An aspartate on a helix was the most distinctive residue of this site: in the starting antibody Fv, four side chains from the VH and VL domains formed hydrogen bonds to it. It belonged to the target, a putative response regulator. All structures and binding effects described here were computed rather than measured, and they may be mistaken.

Target sequence: MSAVVASRQQILLVDDEEDALVELAESLGNEGFVCFCATSVTDALQELTLHPDIGLVITDLRMPEESGISLIKRLREHTSRQHLPVIVMSGHAEMDDVSDMLRLQVLDLFRKPIYLVRLIDTLNNLFPRA

Starting design: VH: QVQLQESGPGLVKPSETLSLTCTVSGFSLFGGLWHWVRQAPGKGLEWLGVISNNGITNYNTPFTSRLTISVDTSKNQFSLKLSSVTAADTAVYYCARYFTPSNIHWGQGTLVTVSS VL: EIVLTQSPDFQSVTPKEKVTITCRASQSVNSYLHWYQQKPDQSPKLLIKHASTLESGIPSRFSGSGSGTDFTLTINSLEAEDAATYYCQQSYIYPYTFGQGTKLEIK

The two are predicted to dock like this:
């Protein structure tokens, strides 16, 4: 019987722009990561319910209805998700947002357009292959 | 726009394996979840299972022993195999994409008849 | 598994009247309840997502409401082309499940 090869870390990508999500998911998928997509905070929380093995969230800050900061606050208030690592992507890093990210223990910040080599290096350091 | 097209034999003999392929165009298989749903004639819709681009699956409980869903990212396709079929497996089979739990696209559907 | 029970199973309706279809879930699905229209020999067509959000290209006479366990699809001023079978579907937890369907006919 063939052994099932374990997938790399499952990652949730959150951005209101679908094309950006597909492009990022493709890039990270080519590196072996398993990506799930959400275009809103509501769908992001549902993806986490559907896929409890997600071990990292990468989220944009500016989205309609609820911000990425709001998503992180809701995660930190959740008893089983309060330690979930979060990386933030931002087109405009504002001073307010930096202070909130420090308080909410955000792991890293990437300014758009995303420098993919740096993101992949960060992910490989966090989740090395065997 | 995302387009999904089911293909495979329309007639399968009892006890054999039903095999279908869904070809996806307009989007890659990355960043979405890929589902199979079926509908027996005159009946309601029945969810069969889901696969990610990297092969993570979840199967509806009645099908766990007979169902295999697989993915081929190089061909932008995902597939269904249902073993040991009976007349009860006669249905229209749909593939579907859930990009998010609320962003849903369906294929055209293909009828598979299980008959000797 | 979350069972979705629709009411009614069948309804014959006069054009221009208001139609109400309900879907009850056996446990909470929050707002992850979607409504589909299916005409004969066609694939299901998404009408309403997230309980109340109208899908792009769907006429405004369709609306959805509810959360938790009790959901409603409403068709204001029924048109002849609305004759179809309607299904609710939950995407809150695997396995995804569908209601048994509600068939609408025009009379």
């Amino acid at each position: 019987m063939s052994a099932v090869v374990a997938s790399r870390q499952q990652i949730l990508l959150v951005d209101d722009e679908e094309d950006a999500l597909v492009e990022l998911a493709e890039s990270l998928g080519n590196e072996g990561f398993v990506c799930f997509c959400a275009t809103s905070v509501t769908d992001a929380l549902q993806e986490l319910t559907l896929h409890p093995d997600i071990g990292l969230v990468i989220t944009d800050l500016r989205m309609p209805e609820e911000s990425g900061i709001s998503l992180i606050k809701r995660l930190r208030e959740h008893t089983s998700r309060q330690h979930l690592p979060v990386i933030v992507m931002s087109g405009h890093a504002e001073m307010d947002d930096v202070s909130d990210m420090l308080r909410l223990q955000v792991l890293d910040l990437f300014r758009k357009p995303i420098y993919l080599v740096r993101l992949i290096d960060t992910l490989n350091n966090l989740f090395p292959r065997a | 726009q995302v387009q999904l097209q089911e293909s495979g034999p329309g007639l399968v003999k009892p006890s054999e394996t039903l095999s279908l392929t869904c070809t996806v165009s307009g989007f890659s298989l990355f960043g979405g979840l890929w589902h199979w749903v079926r509908q027996a004639p005159g009946k309601g819709l029945e969810w069969l299972g889901v696969i990610s681009n990297n092969g993570i699956t979840n199967y509806n409980t009645p099908f766990t022993s007979r169902l295999t869903i697989s993915v081929d990212t190089s061909k932008n396709q995902f597939s269904l195999k249902l073993s040991s079929v009976t007349a009860a497996d006669t249905a229209v089979y749909y593939c579907a994409r859930y990009f998010t739990p609320s962003n849903i696209h369906w294929g055209q559907g293909t009828l598979v008849t299980v008959s000797s | 598994e979350i069972v979705l029970t629709q009411s009614p199973d069948f309804q014959s309706v006069t054009p221009k009247e208001k139609v109400t279809i309900t879907c009850r879930a056996s446990q909470s699905v929050n707002s992850y309840l979607h409504w589909y229209q299916q005409k004969p020999d066609q694939s299901p067509k998404l009408l309403i997502k997230h309980a109340s959000t109208l899908e792009s290209g769907i006429p405004s006479r369709f609306s959805g409401s509810g959360s938790g366990t009790d959901f409603t699809l409403t068709i204001n001023s029924l048109e002849a082309e609305d004759a179809a079978t309607y299904y609710c579907q939950q995407s809150y937890i695997y396995p995804y499940t569908f209601g048994q369907g509600t068939k609408l006919e025009i009379k």

The aspartate was Asp43, and its helix also presented Thr42, Gln46 and Leu50. Nearby strands and a second helix, bearing Glu18, Leu21 and Val22, made up much of the remaining site. Numbering is sequential along each chain, not by an antibody scheme. Binder residues carry VH or VL, and unlabelled residues are the target's. Each variant was compared with the parent sequence, meaning the best design up to that point.

## Variant 1: VH F99Y

According to the model, VH F99Y probably lowered affinity for the target. VH Phe99, in CDR-H3, had rested against Glu18, Leu21, Val22 and Cys37, a largely nonpolar patch. The tyrosine variant could not be placed reliably. Burying a hydroxyl without a hydrogen-bond partner is costly, which may have been the difficulty.

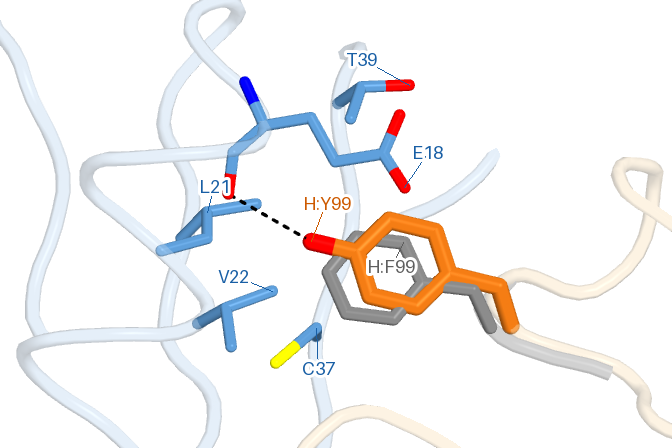
VH F99Y, with the old side chain in gray, the new one in orange, and target Glu18, Leu21, Val22, Cys37 and Thr39 in blue. Only one of the repeated predictions is pictured each time, with dashes for its possible hydrogen bonds; only those that persist from model to model count as bonds in the text.

## Variant 2: VL Y32R

The predicted interface with VL Y32R was likely worse than that of the parent sequence. VL Tyr32, in CDR-L1, had lain against Thr42 and Gln46, hydrogen bonding to Asp43 and to the backbone of Thr42 and Asp43. Arginine gave no dependable pose. Although a positive charge might seem suited to Asp43, it apparently could not replace the ring.

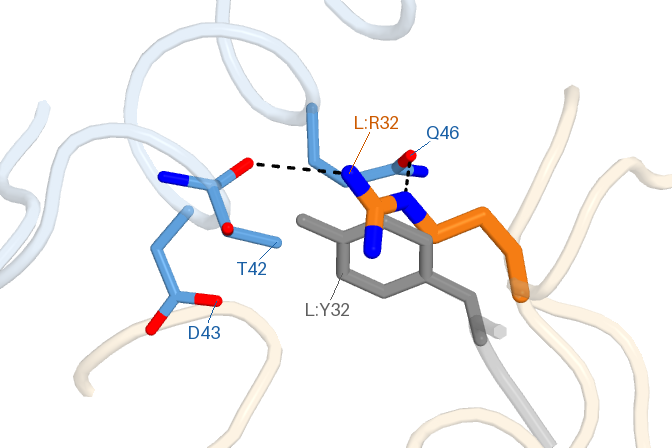
VL Y32R beside target Thr42, Asp43 and Gln46.

## Variant 3: VL Y92F

Carrying VL Y92F, the binder was about unchanged in predicted binding, and the parent sequence was kept. VL Tyr92, in CDR-L3, had touched Gln46 and hydrogen bonded to it through its own backbone. Phenylalanine only grazed Gln46, Thr49 and Leu50, while VH Phe30 gained contact with Ala25. The tyrosine hydroxyl seemed dispensable here.

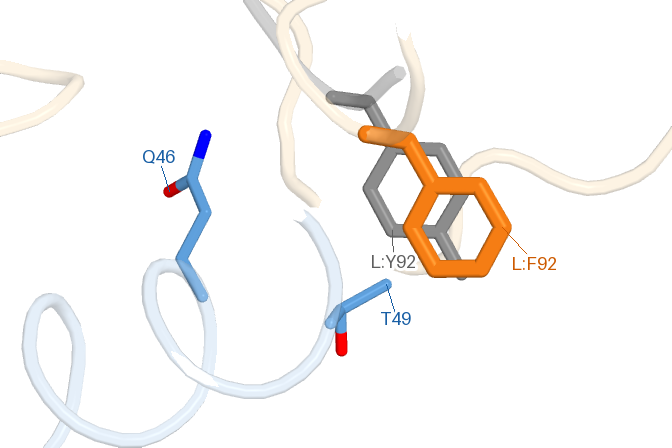
VL Y92F beside target Gln46 and Thr49.

## Variant 4: VL Y32W

With VL Y32W, the design was predicted to be a far stronger binder than the parent sequence. Tryptophan gave up the tyrosine's hydrogen bonds, but lay across Thr42, Asp43 and Gln46 and formed a new one to Gln46. The broader indole probably covered the helix better. VH Phe30 also reached Ala25, as it had without net benefit in the preceding variant. The mutation was carried forward.

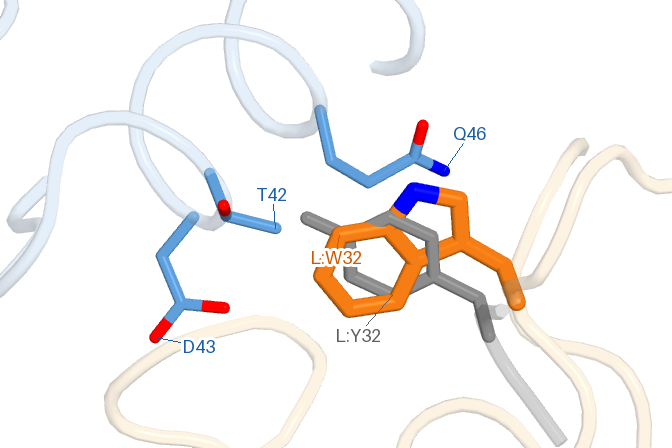
VL Y32W with target Thr42, Asp43 and Gln46.

## Variant 5: VH S102N

Against the new parent sequence, VH S102N likely lost on predicted binding, and by a wide margin. VH Ser102, in CDR-H3, had hydrogen bonded to Asp43, whereas the asparagine variant had no trustworthy pose. Asparagine can also donate hydrogen bonds, but its larger amide may not have fitted where a short hydroxyl did.

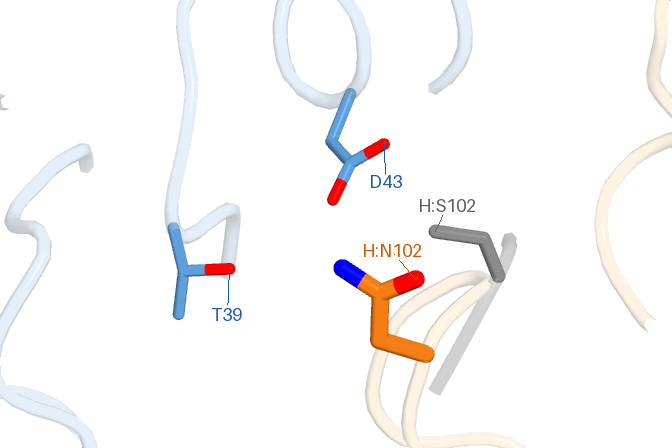
VH S102N near target Thr39 and Asp43.

## Variant 6: VH F99L

Modelled binding by the VH F99L variant trailed far behind that of the parent sequence. No reliable arrangement emerged to replace the phenylalanine's contacts with Glu18, Leu21, Val22 and Cys37. Leucine kept the hydrophobicity and tyrosine had kept the ring, so together they suggested a need for a side chain both aromatic and nonpolar.

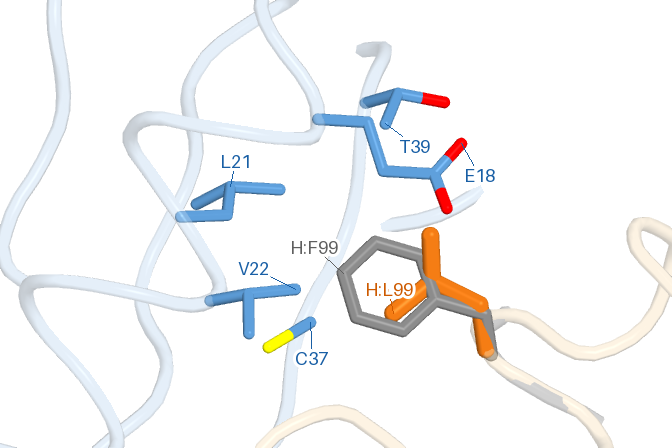
VH F99L among target Glu18, Leu21, Val22, Cys37 and Thr39.

## Variant 7: VH P101G

In the model, VH P101G probably reduced affinity. In the parent sequence, this CDR-H3 proline sat against Asp43, Gln46, Glu47 and Leu50, but glycine held no lasting contact. The bond from VH Ser102 to Asp43 disappeared, as did contacts of VH Ile56 with Gln10 and VL His50 with Thr42, although VH Thr100 gained one with Thr39. Proline restricts the backbone and glycine frees it, so a looser loop may have spread the damage.

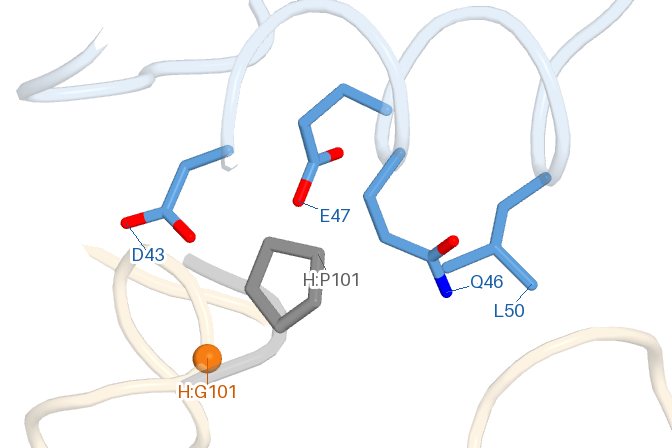
VH P101G facing target Asp43, Gln46, Glu47 and Leu50.

## Variant 8: VL Y94V

The computed interface for VL Y94V was likely much poorer than that of the parent sequence. VL Tyr94, in CDR-L3, had leaned on Leu50 and His51 and hydrogen bonded to the latter. The valine variant's placement was uncertain. Short and lacking a polar group, valine could presumably supply neither the reach nor the bond.

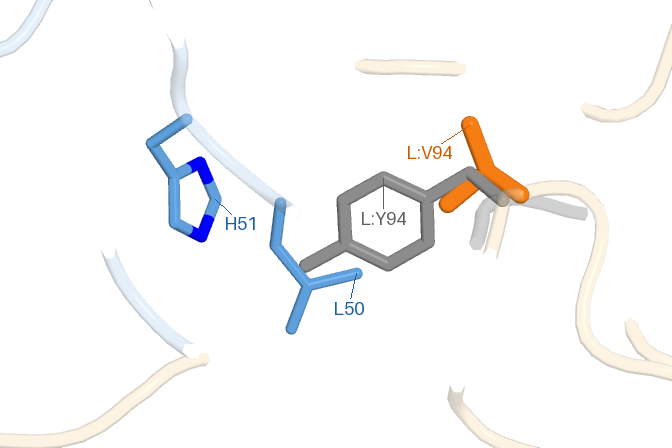
VL Y94V, laid onto the earlier design's pose, with target Leu50 and His51.

## Variant 9: VH T100N

Carrying VH T100N, the binder was impaired in predicted binding. VH Thr100, in CDR-H3, had fitted against Ala38 and Asp43 and hydrogen bonded to the aspartate. Asparagine still touched Asp43 but bonded to Thr39 instead, and VH Pro101 lost contact with Leu50. The new bond apparently did not repay the loss of the old one and of the Ala38 contact.

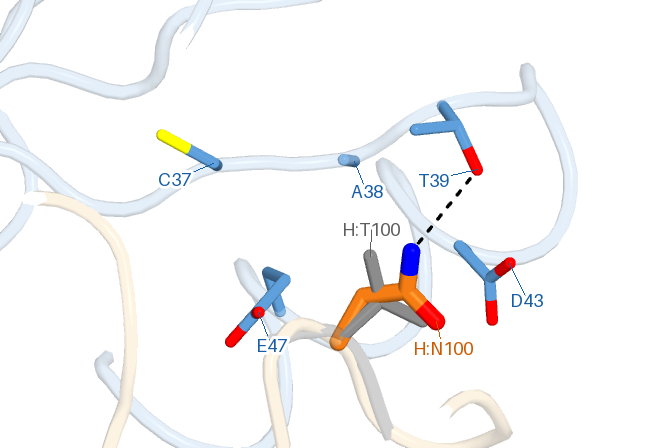
VH T100N with target Cys37, Ala38, Thr39, Asp43 and Glu47.

## Variant 10: VH I56M

The design with VH I56M was predicted to be a comparable binder to the parent sequence, which was retained. At this CDR-H2 position, isoleucine and methionine both met Gln10 and Val34 on the target's strands. That surface seemed to accept either a branched or a flexible hydrophobic side chain.

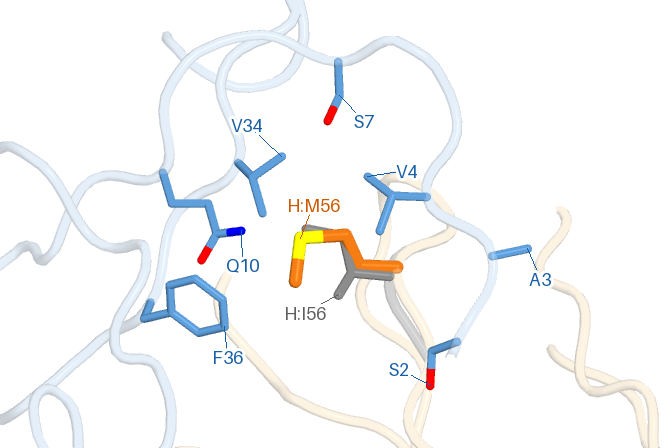
VH I56M with nearby target residues, including Gln10, Val34 and Phe36.

## Variant 11: VL Y94H

Set against the parent sequence, VL Y94H likely lost heavily on computed binding. The tyrosine had engaged Leu50 and His51, but the model could not settle on a pose with histidine. A smaller polar ring was evidently no substitute, which suggested, as valine had, that tyrosine's length and terminal hydroxyl mattered.

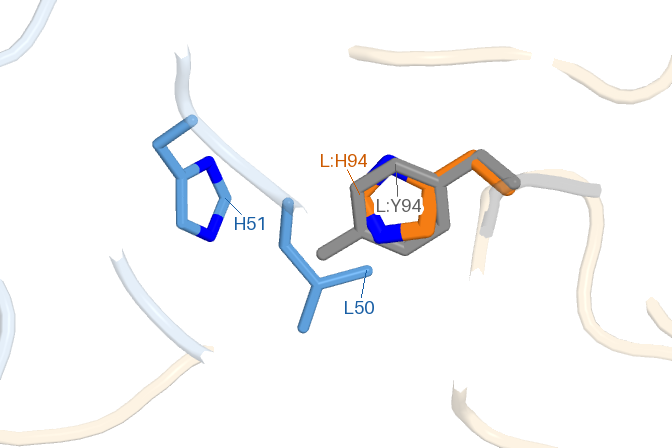
VL Y94H beside target Leu50 and His51.

## Variant 12: VL Y96F

Predicted binding by the VL Y96F variant surpassed that of the parent sequence. VL Tyr96, in CDR-L3, had only brushed Leu50. Phenylalanine packed against it, while VH Pro101 lost its own contact with that leucine. Removing the hydroxyl probably gave Leu50 a better nonpolar partner. The mutation joined VL Y32W in the parent sequence.

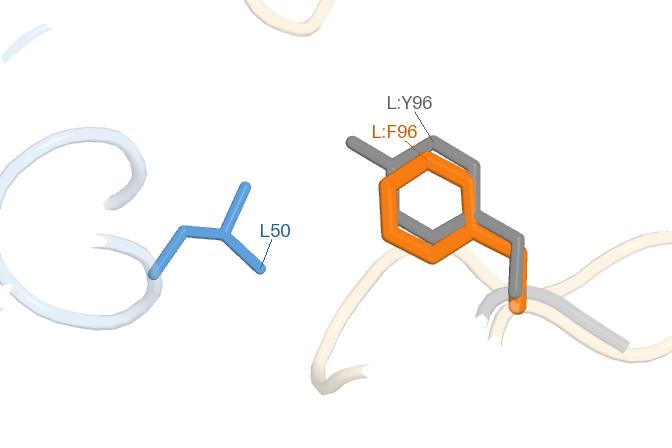
VL Y96F next to target Leu50.

## Variant 13: VH T100Q

By the model's estimate, VH T100Q probably cut affinity sharply. In this parent sequence, threonine touched Cys37, Ala38 and Asp43 and hydrogen bonded to Asp43. Glutamine kept only the packing against Asp43, and a salt bridge gained between VH Arg97 and Glu18 did not compensate. Both amides tried here lost the bond to the aspartate, suggesting that threonine's compact shape placed its donor better.

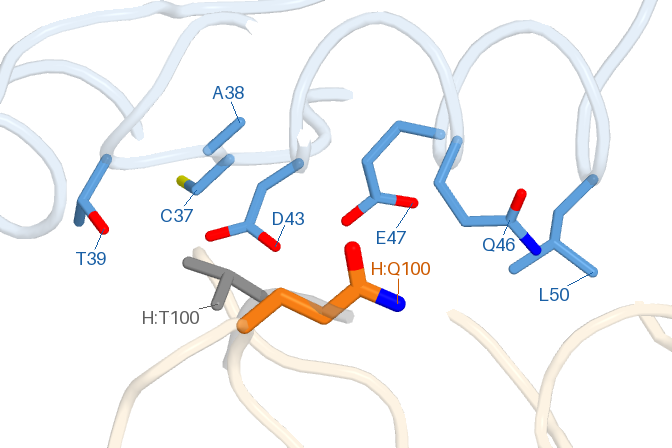
VH T100Q with surrounding target residues, including Cys37, Ala38 and Asp43.

## Variant 14: VL W32Q

The modelled interface with VL W32Q was likely far worse than that of the parent sequence. Tryptophan had covered Thr42 and Gln46 and hydrogen bonded to Gln46, whereas glutamine merely touched Gln46. The salt bridge from VH Arg97 to Glu18 appeared again. As with arginine earlier, a flexible polar side chain seemed unable to stand in for an aromatic face.

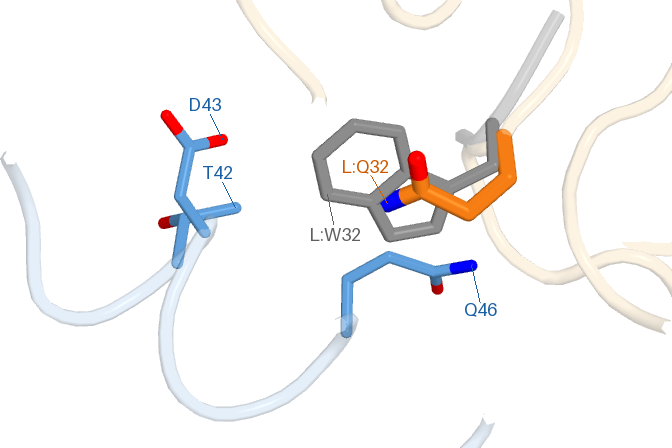
VL W32Q facing target Thr42, Asp43 and Gln46.

## Variant 15: VL S91L

Carrying VL S91L, the binder was improved in predicted binding and became the parent sequence. At this CDR-L3 position, serine and leucine both bonded to Gln46 through the binder's backbone. The salt bridge from VH Arg97 to Glu18 was gained, but it had also appeared in two much poorer variants. The contacts therefore did not clearly explain the improvement.

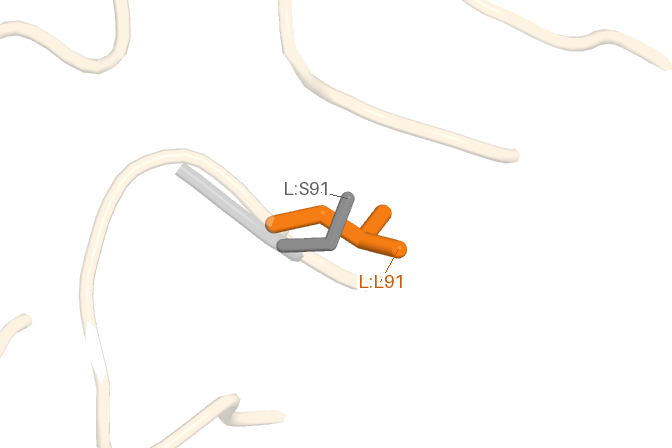
VL S91L, with no target residue close enough to be drawn.

## Variant 16: VH S102G

With VH S102G, the design was predicted to be a far weaker binder than the parent sequence. Serine's hydrogen bond to Asp43 gave way to a faint contact, and VL Tyr94 lost its bond to His51. Since both a smaller and a larger residue fared badly, the position appeared to depend on a precisely placed hydroxyl.

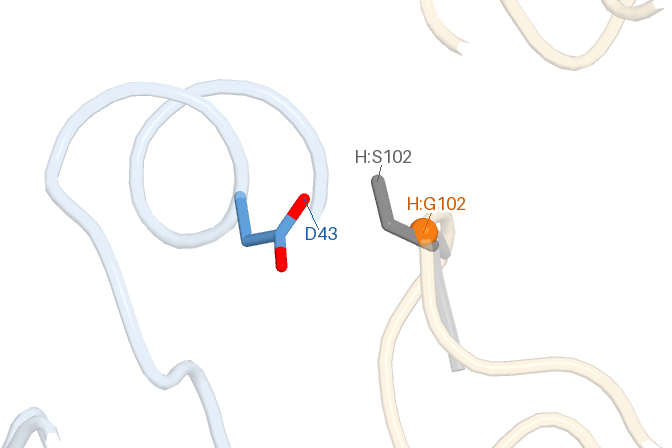
VH S102G beside target Asp43.

## What the predictions favored

The best design combined VL Y32W, VL S91L and VL Y96F with an unchanged VH. Its interface was modelled with confidence, and it was predicted to bind far better than the start.

Final design: VH: QVQLQESGPGLVKPSETLSLTCTVSGFSLFGGLWHWVRQAPGKGLEWLGVISNNGITNYNTPFTSRLTISVDTSKNQFSLKLSSVTAADTAVYYCARYFTPSNIHWGQGTLVTVSS VL: EIVLTQSPDFQSVTPKEKVTITCRASQSVNSWLHWYQQKPDQSPKLLIKHASTLESGIPSRFSGSGSGTDFTLTINSLEAEDAATYYCQQLYIYPFTFGQGTKLEIK

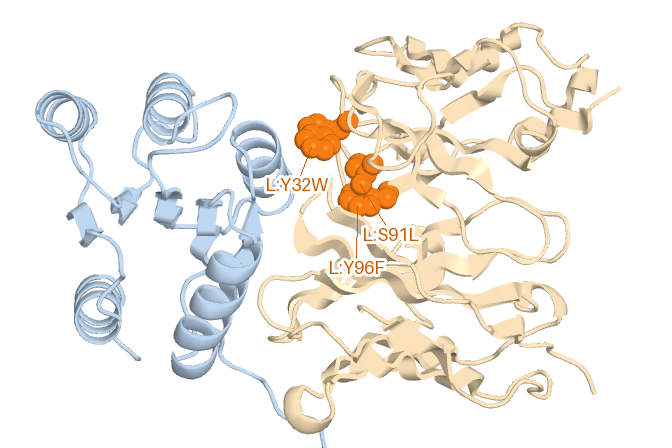
The whole final complex, with the target pale blue, the binder pale orange, and side chains that differ from the start as orange spheres.

The predictions favored a closely fitted CDR-H3: a nonpolar ring, VH Phe99, against Leu21, Val22 and Cys37, and two short hydroxyl side chains, VH Thr100 and VH Ser102, bonded to Asp43 with the rigid VH Pro101 between them. Along the Asp43 helix they favored aromatic residues, with VL Trp32 over Thr42 and Gln46, VL Tyr94 reaching His51, and VL Phe96 against Leu50. VL Leu91 was preferred to serine for unclear reasons, while VH Ile56 and VL Tyr92 each tolerated a conservative replacement.

The changes to avoid, on these predictions, were exchanging the hydroxyls at Asp43 for amides, putting glycine in place of VH Pro101 or VH Ser102, adding a hydroxyl to VH Phe99, and replacing VH Phe99, VL Trp32 or VL Tyr94 with smaller or nonaromatic side chains.